Side-chain substitutions at the interface of a nanobody and a bacterial DUF985 protein

The target is a bacterial DUF985 domain-containing protein: MTADEVIALLGLVPHPEGGHFRETFRDPTEVAPGRAASTAIYFLLAKGERSHWHRVDAAEVWHWHGGAPLRLSVAADRATPETVTLGQNLAAGERPQAVVPAHAWQAAESLGDWTLVGCTVAPGFSFETFELAPPDFAP

The starting binder is a 117-residue nanobody (VHH): EVQLVESGGGLVQTGGSLRLSCTASGSLADFRSMGWYRQVPGTQYELVAGIDSKGRTGYEDSVKGRFTISRDNAKNTLYLQMNSLKPEDTGMYYCAGSDSGSGSFSWGQGTQVTVSS

Here is the predicted structure of the unmutated complex.
């Protein structure tokens, strides 16, 4: 399957951080007024796309679902970014899941033609707490 | 570095229309995904509408049916047609996108939209 076929099948739309997404779950339980207990999305990055540096006020878990491995970069309160490779090849050091702590900067790129992941955020995602870094940002 | 420049903002009455334009210094065809974002000063950016290189679109719920995003690669321009404008649409509007070659993210400088009651 191509990236375009996956985007069409799952009804994905462009995301401000880069790539394509669709919210698949928004918990009807709220932990505060207007704040869902959790949310989940599909997120797809194609070759040459980058999820630009961004952060949210909640922990985010990335779940690898298909395609190529994905490089996830995390810059917590310390300046130096650390990377993890999301994928299914455990013997090569790939892991299918990774956690980004609340308020840490995160960025990502596919290591092949495309990567499909799930992203869960708890407390649930809100654009009010989403911060996209300027284009020249480098932590 | 690709630069994006917005234009077409202004003052308009409730119920009115505006068409925003965003011109790229490089080729617009190099952007796999682009969007229009808005910000009321002191708040975070909100995705208003997005479009990819195949013309697939997505809209924030409050603008569905009123706003239309489009791109014209021959004119190297991204558009946002805004109809039935409301005071809550007031804000600074930015175009932005990810360059498919480098993966770099580019923002414009913004154009002000003010909707009076």
């Amino acid at each position: 399957m191509t990236a375009d076929e996956v985007i069409a099948l799952l009804g994905l739309v462009p995301h401000p951080e880069g790539g394509h997404f669709r919210e698949t779950f928004r918990d009807p339980t709220e932990v505060a007024p207007g704040r869902a207990a959790s949310t989940a999305i599909y997120f797809l990055l194609a070759k040459g796309e980058r999820s630009h540096w961004h952060r949210v006020d909640a922990a985010e878990v990335w779940h690898w679902h298909g395609g190529a491995p994905l490089r996830l970069s995390v810059a917590a309160d310390r300046a130096t970014p650390e990377t993890v490779t999301l994928g299914q090849n455990l013997a090569a050091g790939e892991r299918p899941q990774a956690v980004v702590p609340a308020h840490a900067w995160q960025a990502a790129e596919s290591l092949g033609d495309w990567t499909l992941v799930g992203c869960t955020v708890a407390p649930g995602f809100s654009f009010e707490t989403f911060e996209l870094a300027p284009p020249d940002f480098a932590p | 570095e690709v630069q994006l420049v917005e234009s077409g903002g202004g003052l308009v009455q409730t119920g009115g229309s505006l068409r925003l334009s965003c011109t790229a210094s490089g080729s617009l065809a190099d952007f796999r995904s682009m969007g229009w974002y808005r910000q009321v000063p002191g708040t975070q950016y909100e995705l208003v509408a997005g479009i990819d290189s195949k013309g697939r679109t997505g809209y924030e719920d409050s603008v569905k049916g009123r706003f239309t995003i489009s791109r014209d690669n021959a004119k190297n321009t991204l558009y946002l047609q805004m109809n039935s404008l409301k005071p809550e649409d007031t804000g600074m509007y930015y175009c932005a996108g990810s360059d498919s070659g480098s993966g770099s993210f580019s923002w414009g400088q913004g154009t002000q939209v003010t909707v009076s009651s």

Numbering is sequential along each chain and follows no antibody scheme. Every structure and binding effect described here is computed rather than measured.

The site takes in target residues Val13 to Phe21, a helix bearing Asp4 and Ile7, the loop from Lys47 to His52, and the stretch from Phe127 to Pro135. In the starting binder's CDR2, Asp52 hydrogen-bonds to target His20, while Lys54 and Arg56 form salt bridges with target Asp4. Arg32 of CDR1 lies against target Glu49, and Phe105 of CDR3 against target Pro16, His52 and Leu132. Framework residues Tyr37, Leu47 and Trp107 between them cover target Pro16, Phe127, Leu132 and Pro135. This design is the current lead until a variant surpasses it.

Judged against the current lead, the variant with p.Ser33Ala, p.Lys54Arg, p.Arg56Tyr and p.Gly103Glu has a looser predicted hold. No reliable pose emerges, so its contacts are unknown. Tyrosine cannot reproduce the salt bridge from binder Arg56 to target Asp4, which is one possible cost.

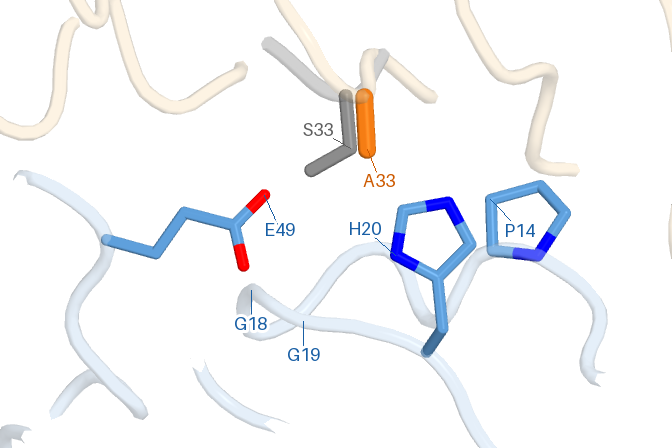
The p.Ser33Ala substitution, old side chain gray and new orange, with target Pro14, Gly19, His20 and Glu49 in blue. In every panel, a dashed line is a polar contact in that particular model; a bond that most other predictions lack is treated as absent in the text.

On a first reading of the prediction, p.Arg32Asn, p.Ser33Tyr and p.Arg56Asn together seem to hurt binding. The complex cannot be modelled with confidence. Short, neutral asparagines may fail to reach target Glu49 and Asp4, the acidic residues that the arginines contact.

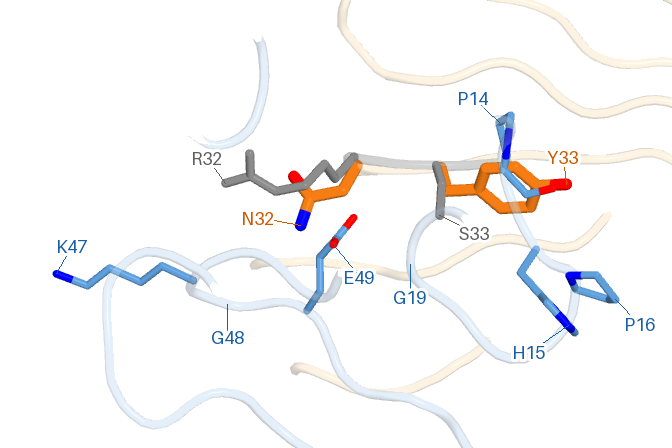
The p.Ser33Tyr and p.Arg32Asn substitutions laid onto the earlier pose, near target Pro14 to Pro16 and Lys47 to Glu49.

For p.Arg32Tyr, p.Ser98Asp and p.Ser102Gly, the computed verdict is worse. The pose is again uncertain. Both CDR3 serines contribute little contact in the lead, so the cost may lie in removing a positive charge beside target Glu49 while adding a negative one near the same loop.

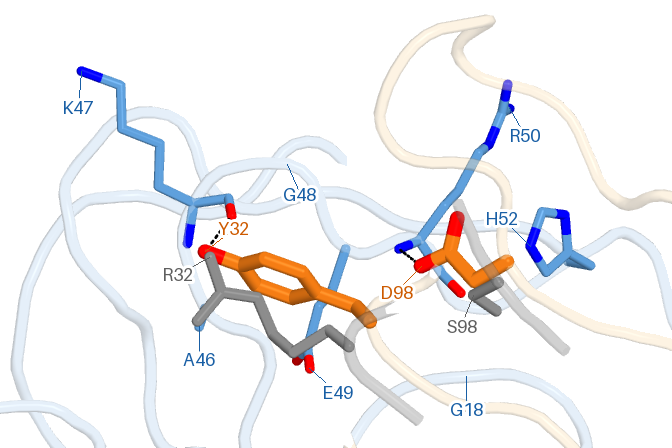
The p.Ser98Asp and p.Arg32Tyr substitutions with target Gly18, Glu49, Arg50 and His52.

The variant with p.Gly50Val, p.Gly58Met and p.Gly103Leu is predicted to be a far stronger binder, and becomes the current lead. Where the CDR2 glycines only graze the target, Val50 now rests on target Pro14 and Pro16, and Met58 on target Phe21 and Phe127. The pose shifts, and binder Tyr37 gains a hydrogen bond to the target Pro16 backbone. Leu103 in CDR3 makes only marginal contact, so burial of the proline and phenylalanine rings is the likelier explanation, although no substitution is isolated.

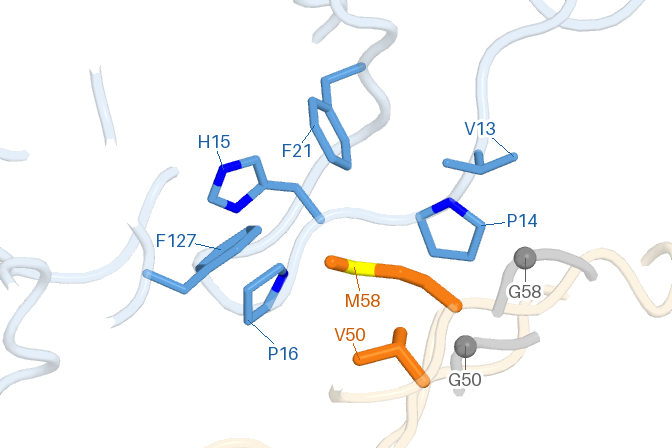
The p.Gly58Met and p.Gly50Val substitutions with target Pro14, Pro16, Phe21 and Phe127.

With p.Ile51Val, p.Ser98Ala, p.Ser102Thr and p.Leu103Ile, the modelled hold is looser than the current lead's. Binder Ala98 meets target His52, and binder Ile103 lies against target Arg50 while its backbone hydrogen-bonds to that histidine. The binder's Val51 and Thr102 remain peripheral. These added contacts do not explain the decline.

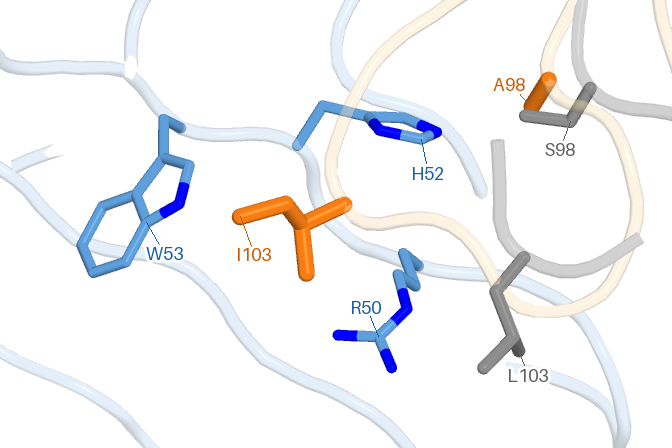
The p.Leu103Ile and p.Ser98Ala substitutions with target Arg50, His52 and Trp53, the old binder laid onto the new pose.

Taken together, p.Arg32Phe, p.Lys54Arg, p.Asp99Glu and p.Leu103Val appear to impair predicted binding. Binder Phe32 covers target Gly48 and Glu49, Arg54 pairs with target Asp4, and Val103 meets target Arg50, while Glu99 finds no stable partner. The contacts again offer no clear cause, though the binder becomes more negative near an acidic target residue.

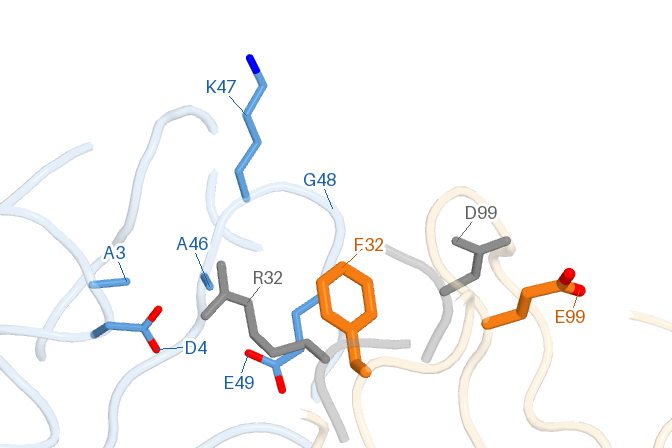
The p.Arg32Phe and p.Asp99Glu substitutions with target Asp4 and Ala46 to Glu49.

For p.Ser33Asn with p.Gly101Lys, the computed verdict is better, and both are carried forward. In CDR1, Ser33 has no consistent partner in the lead, whereas Asn33 hydrogen-bonds to the backbone of target His15 and Gly19. The longer amide, both donor and acceptor, plausibly reaches groups that serine cannot. Position 101 in CDR3 stays free of lasting contact. Elsewhere, binder Lys54 regains its salt bridge to target Asp4 and Ser98 settles against target His52, while framework Gln44 leaves target Glu131.

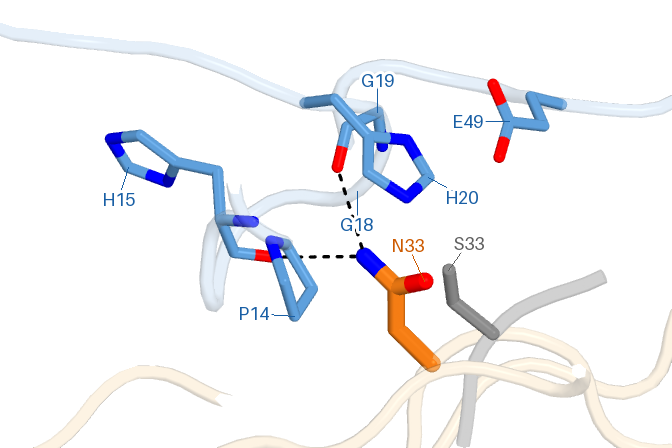
The p.Ser33Asn substitution with target Pro14, His15, Gly19 and His20.

The variant with p.Arg32Pro, p.Asp52Asn and p.Arg56Tyr is predicted to bind far more weakly than the current lead. Binder Asn52 preserves the aspartate's contacts with target Pro14 and His20. Pro32, however, loses the arginine's hydrogen bonds to the backbone of target Lys47 and Gly48, and Tyr56 stays on target Ile7 without bridging to Asp4. Binder Asn33 and Ser98 also lose hydrogen bonds, suggesting that retained packing cannot replace polar anchoring.

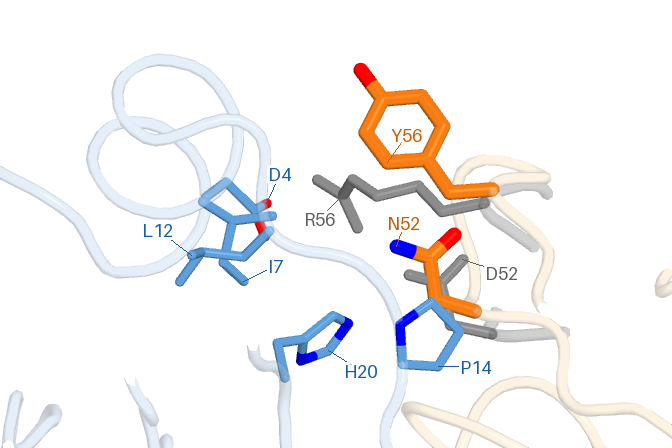
The p.Arg56Tyr and p.Asp52Asn substitutions with target Asp4, Ile7, Pro14 and His20.

Against the current lead, p.Val50Leu, p.Arg56Lys, p.Ser98Lys and p.Phe105Met give a far looser predicted hold. No dependable pose is found. All four alter engaged binder residues: leucine may be too large against target Pro14 and Pro16, and the packing of Ser98 and Phe105 around target His52 may be disturbed.

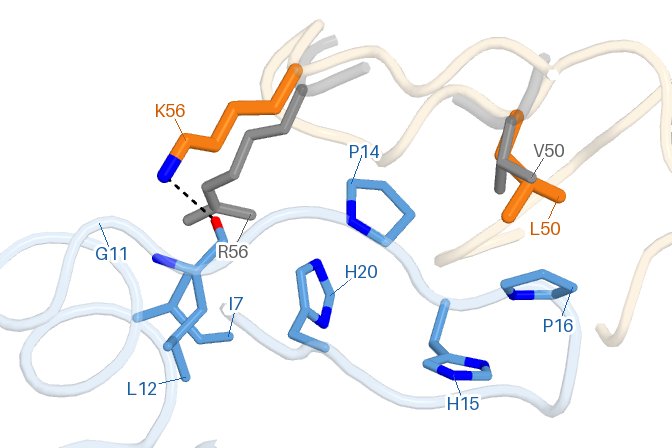
The p.Arg56Lys and p.Val50Leu substitutions with target Ile7, Leu12, Pro14 and Pro16.

In the prediction, p.Val50Gly, p.Gly55Asp and p.Met58Gly seem to hurt binding severely. The restored glycines give up packing on target Val13, Pro14, Pro16, Phe21 and Phe127, and binder Asp55 finds no steady partner. The pose shifts and, despite some new contacts, binder Tyr37 loses its hydrogen bond to target Pro16. This near-reversal supports the inference that positions 50 and 58 jointly fill a hydrophobic gap.

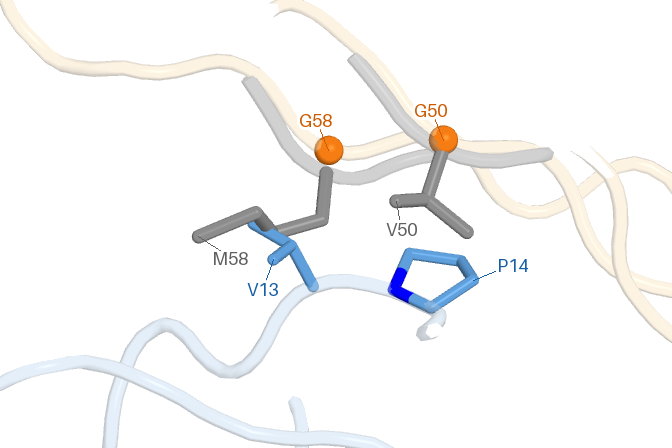
The p.Met58Gly and p.Val50Gly substitutions with target Val13 and Pro14, the old binder laid onto the new pose.

For p.Arg56Lys with p.Phe105Thr, the computed verdict is far worse. Binder Lys56 keeps the charge but abandons target Asp4 and Ile7 for a hydrogen bond to the target Leu12 backbone. Thr105 touches and hydrogen-bonds to target His52 but no longer covers target Leu132. Arginine's reach, phenylalanine's broad ring, or both probably matter.

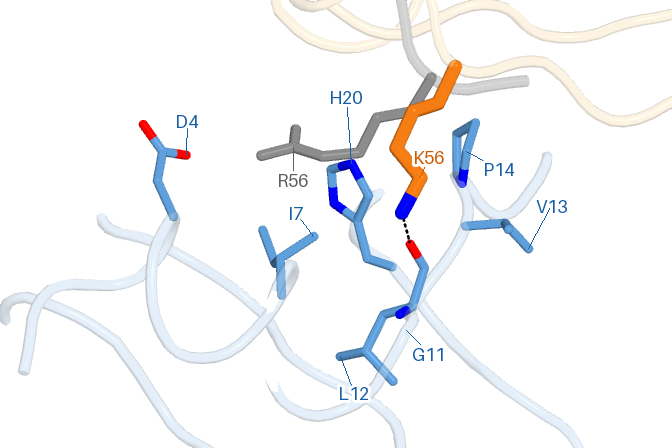
The p.Arg56Lys substitution with target Asp4, Ile7 and Leu12.

The variant with p.Arg32Thr, p.Asn33Leu, p.Lys54Ile and p.Leu103Gln is expected to be a far weaker binder than the current lead. Thr32 and Leu33 lie against target Glu49 and Pro16 respectively, but lack their predecessors' hydrogen bonds to the target backbone. Ile54 forfeits the salt bridge to target Asp4, and Gln103 exchanges target Gly48 for Arg50. Lost polar pairing is the probable cost.

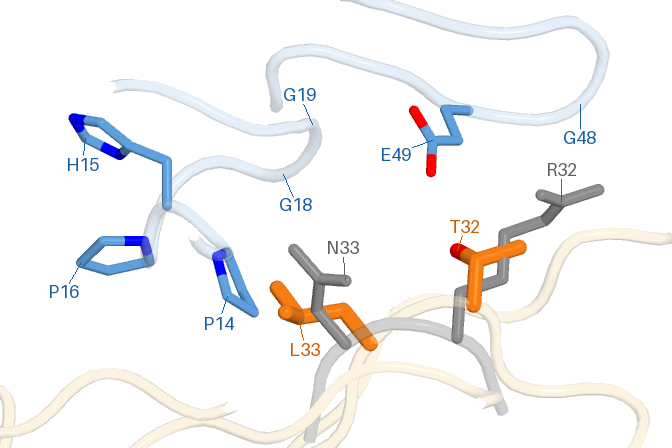
The p.Asn33Leu and p.Arg32Thr substitutions with target His15, Pro16, Gly19 and Glu49.

With p.Arg32His and p.Asp52Gln, the modelled hold is far looser than the current lead's. The binder cannot be placed reliably. Histidine may not span the distance to the backbone of target Lys47 and Gly48, while glutamine may be too long for the aspartate's place beside target His20.

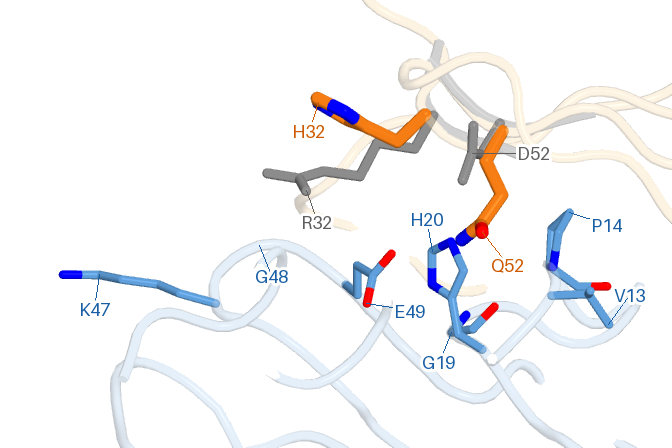
The p.Arg32His and p.Asp52Gln substitutions laid onto the earlier pose, near target Pro14, His20 and Lys47 to Glu49.

Together, p.Asp52Glu, p.Arg56Gly, p.Leu103Pro and p.Phe105Tyr appear to damage predicted binding greatly. With no trustworthy pose, the reasons are conjectural. Glycine removes the side chain that engages target Asp4 and Ile7, glutamate may crowd target His20, and proline may distort CDR3.

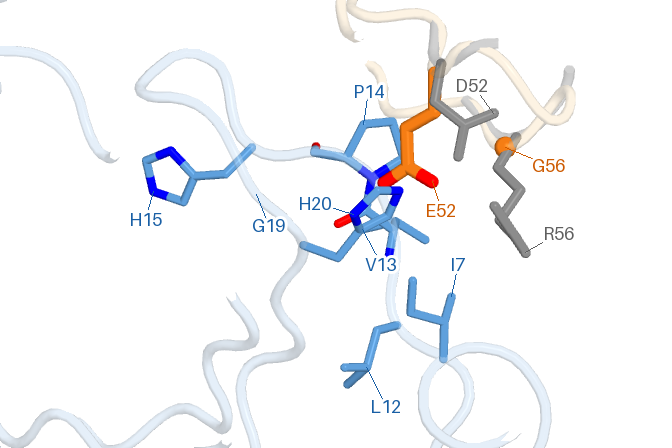
The p.Asp52Glu and p.Arg56Gly substitutions laid onto the earlier pose, near target Ile7, Pro14 and His20.

For p.Asn33Leu, p.Asp52Leu, p.Lys54Phe and p.Thr57Ser, the computed verdict is far worse. The pose is unresolved. Binder Thr57 is marginal in the lead, but the other three positions bond to the target backbone, His20 and Asp4 through polar groups that the hydrophobic replacements lack.

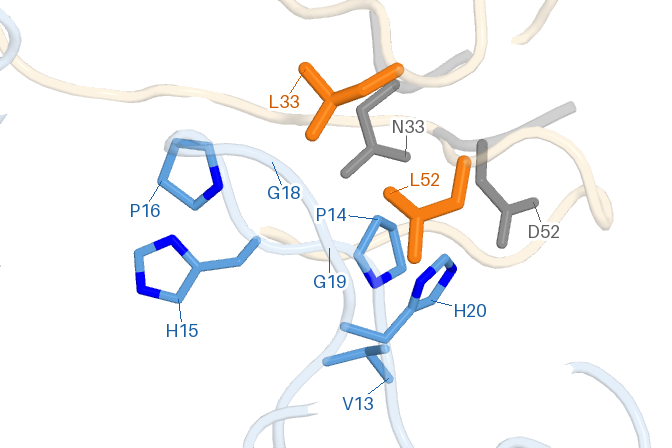
The p.Asn33Leu and p.Asp52Leu substitutions laid onto the earlier pose, near target His15, Gly19 and His20.

The variant with p.Ser98Gly, p.Asp99Asn, p.Ser100Thr and p.Ser104Lys is predicted to be a stronger binder, and becomes the current lead. Within CDR3, Thr100 rests on target Gly48, which serine only brushes, while Gly98 gives up a hydrogen bond and packing with target His52. Binder Asn99 and Lys104 make only glancing contact. These changes explain the gain poorly, though a more positive loop may suit nearby target Glu49.

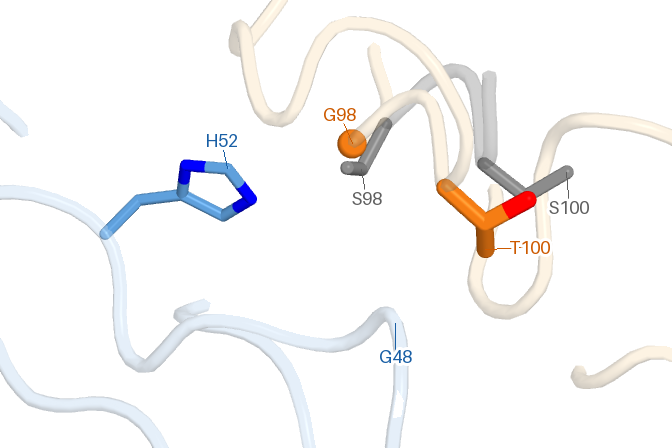
The p.Ser98Gly and p.Ser100Thr substitutions with target Gly48 and His52.

Judged against the current lead, p.Val50Tyr with p.Arg56Ile gives a far looser predicted hold. No convincing pose results. Tyrosine probably overfills the space that valine occupies against target Pro14, His15 and Pro16, and isoleucine cannot pair with target Asp4.

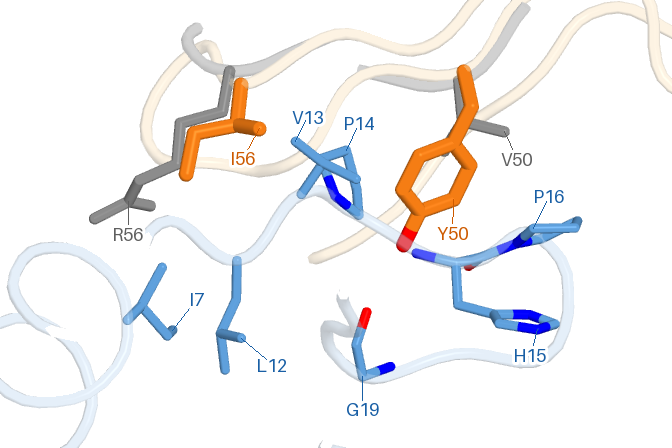
The p.Val50Tyr and p.Arg56Ile substitutions laid onto the earlier pose, near target Ile7 and Pro14 to Pro16.

The best design overall carries p.Ser33Asn, p.Gly50Val, p.Gly58Met, p.Ser98Gly, p.Asp99Asn, p.Ser100Thr, p.Gly101Lys, p.Gly103Leu and p.Ser104Lys. Its interface is confidently modelled, and its predicted binding is far better than that of the starting design.

Its sequence is: EVQLVESGGGLVQTGGSLRLSCTASGSLADFRNMGWYRQVPGTQYELVAVIDSKGRTMYEDSVKGRFTISRDNAKNTLYLQMNSLKPEDTGMYYCAGGNTKSLKFSWGQGTQVTVSS

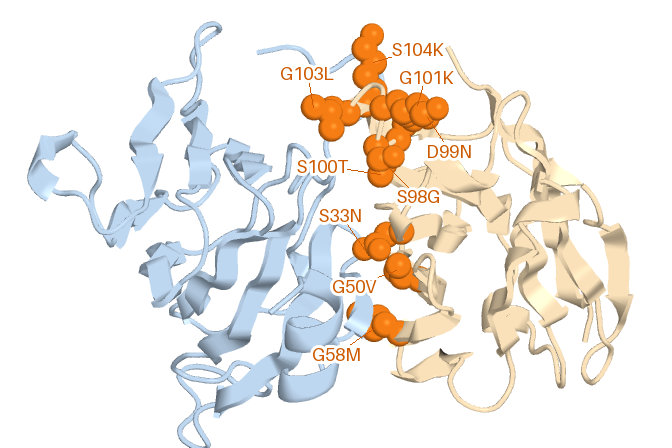
The final complex, target pale blue and binder pale orange, with side chains that differ from the start as orange spheres.

Against this target, the predictions favor a hydrophobic centre with polar anchors around it. The centre is binder Val50 on target Pro14 to Pro16 and Met58 on target Val13, Phe21 and Phe127, supported by framework Tyr37 and Leu47, with binder Phe105 and Trp107 covering target Leu132. The favored anchors are Arg32 at target Glu49, Asn33 at the backbone of target His15 and Gly19, Asp52 at target His20, and Lys54 and Arg56 at target Asp4. Binder positions 98 to 104 accept more change, with Thr100 and Leu103 lying against target Gly48.

The predictions disfavor emptying binder positions 50 and 58, enlarging position 50 beyond valine, replacing Phe105, and making the anchors hydrophobic. Even conservative exchanges at positions 52 and 56 occur only in variants predicted to bind far more weakly. Because every variant combines substitutions, these preferences remain inferences about individual residues.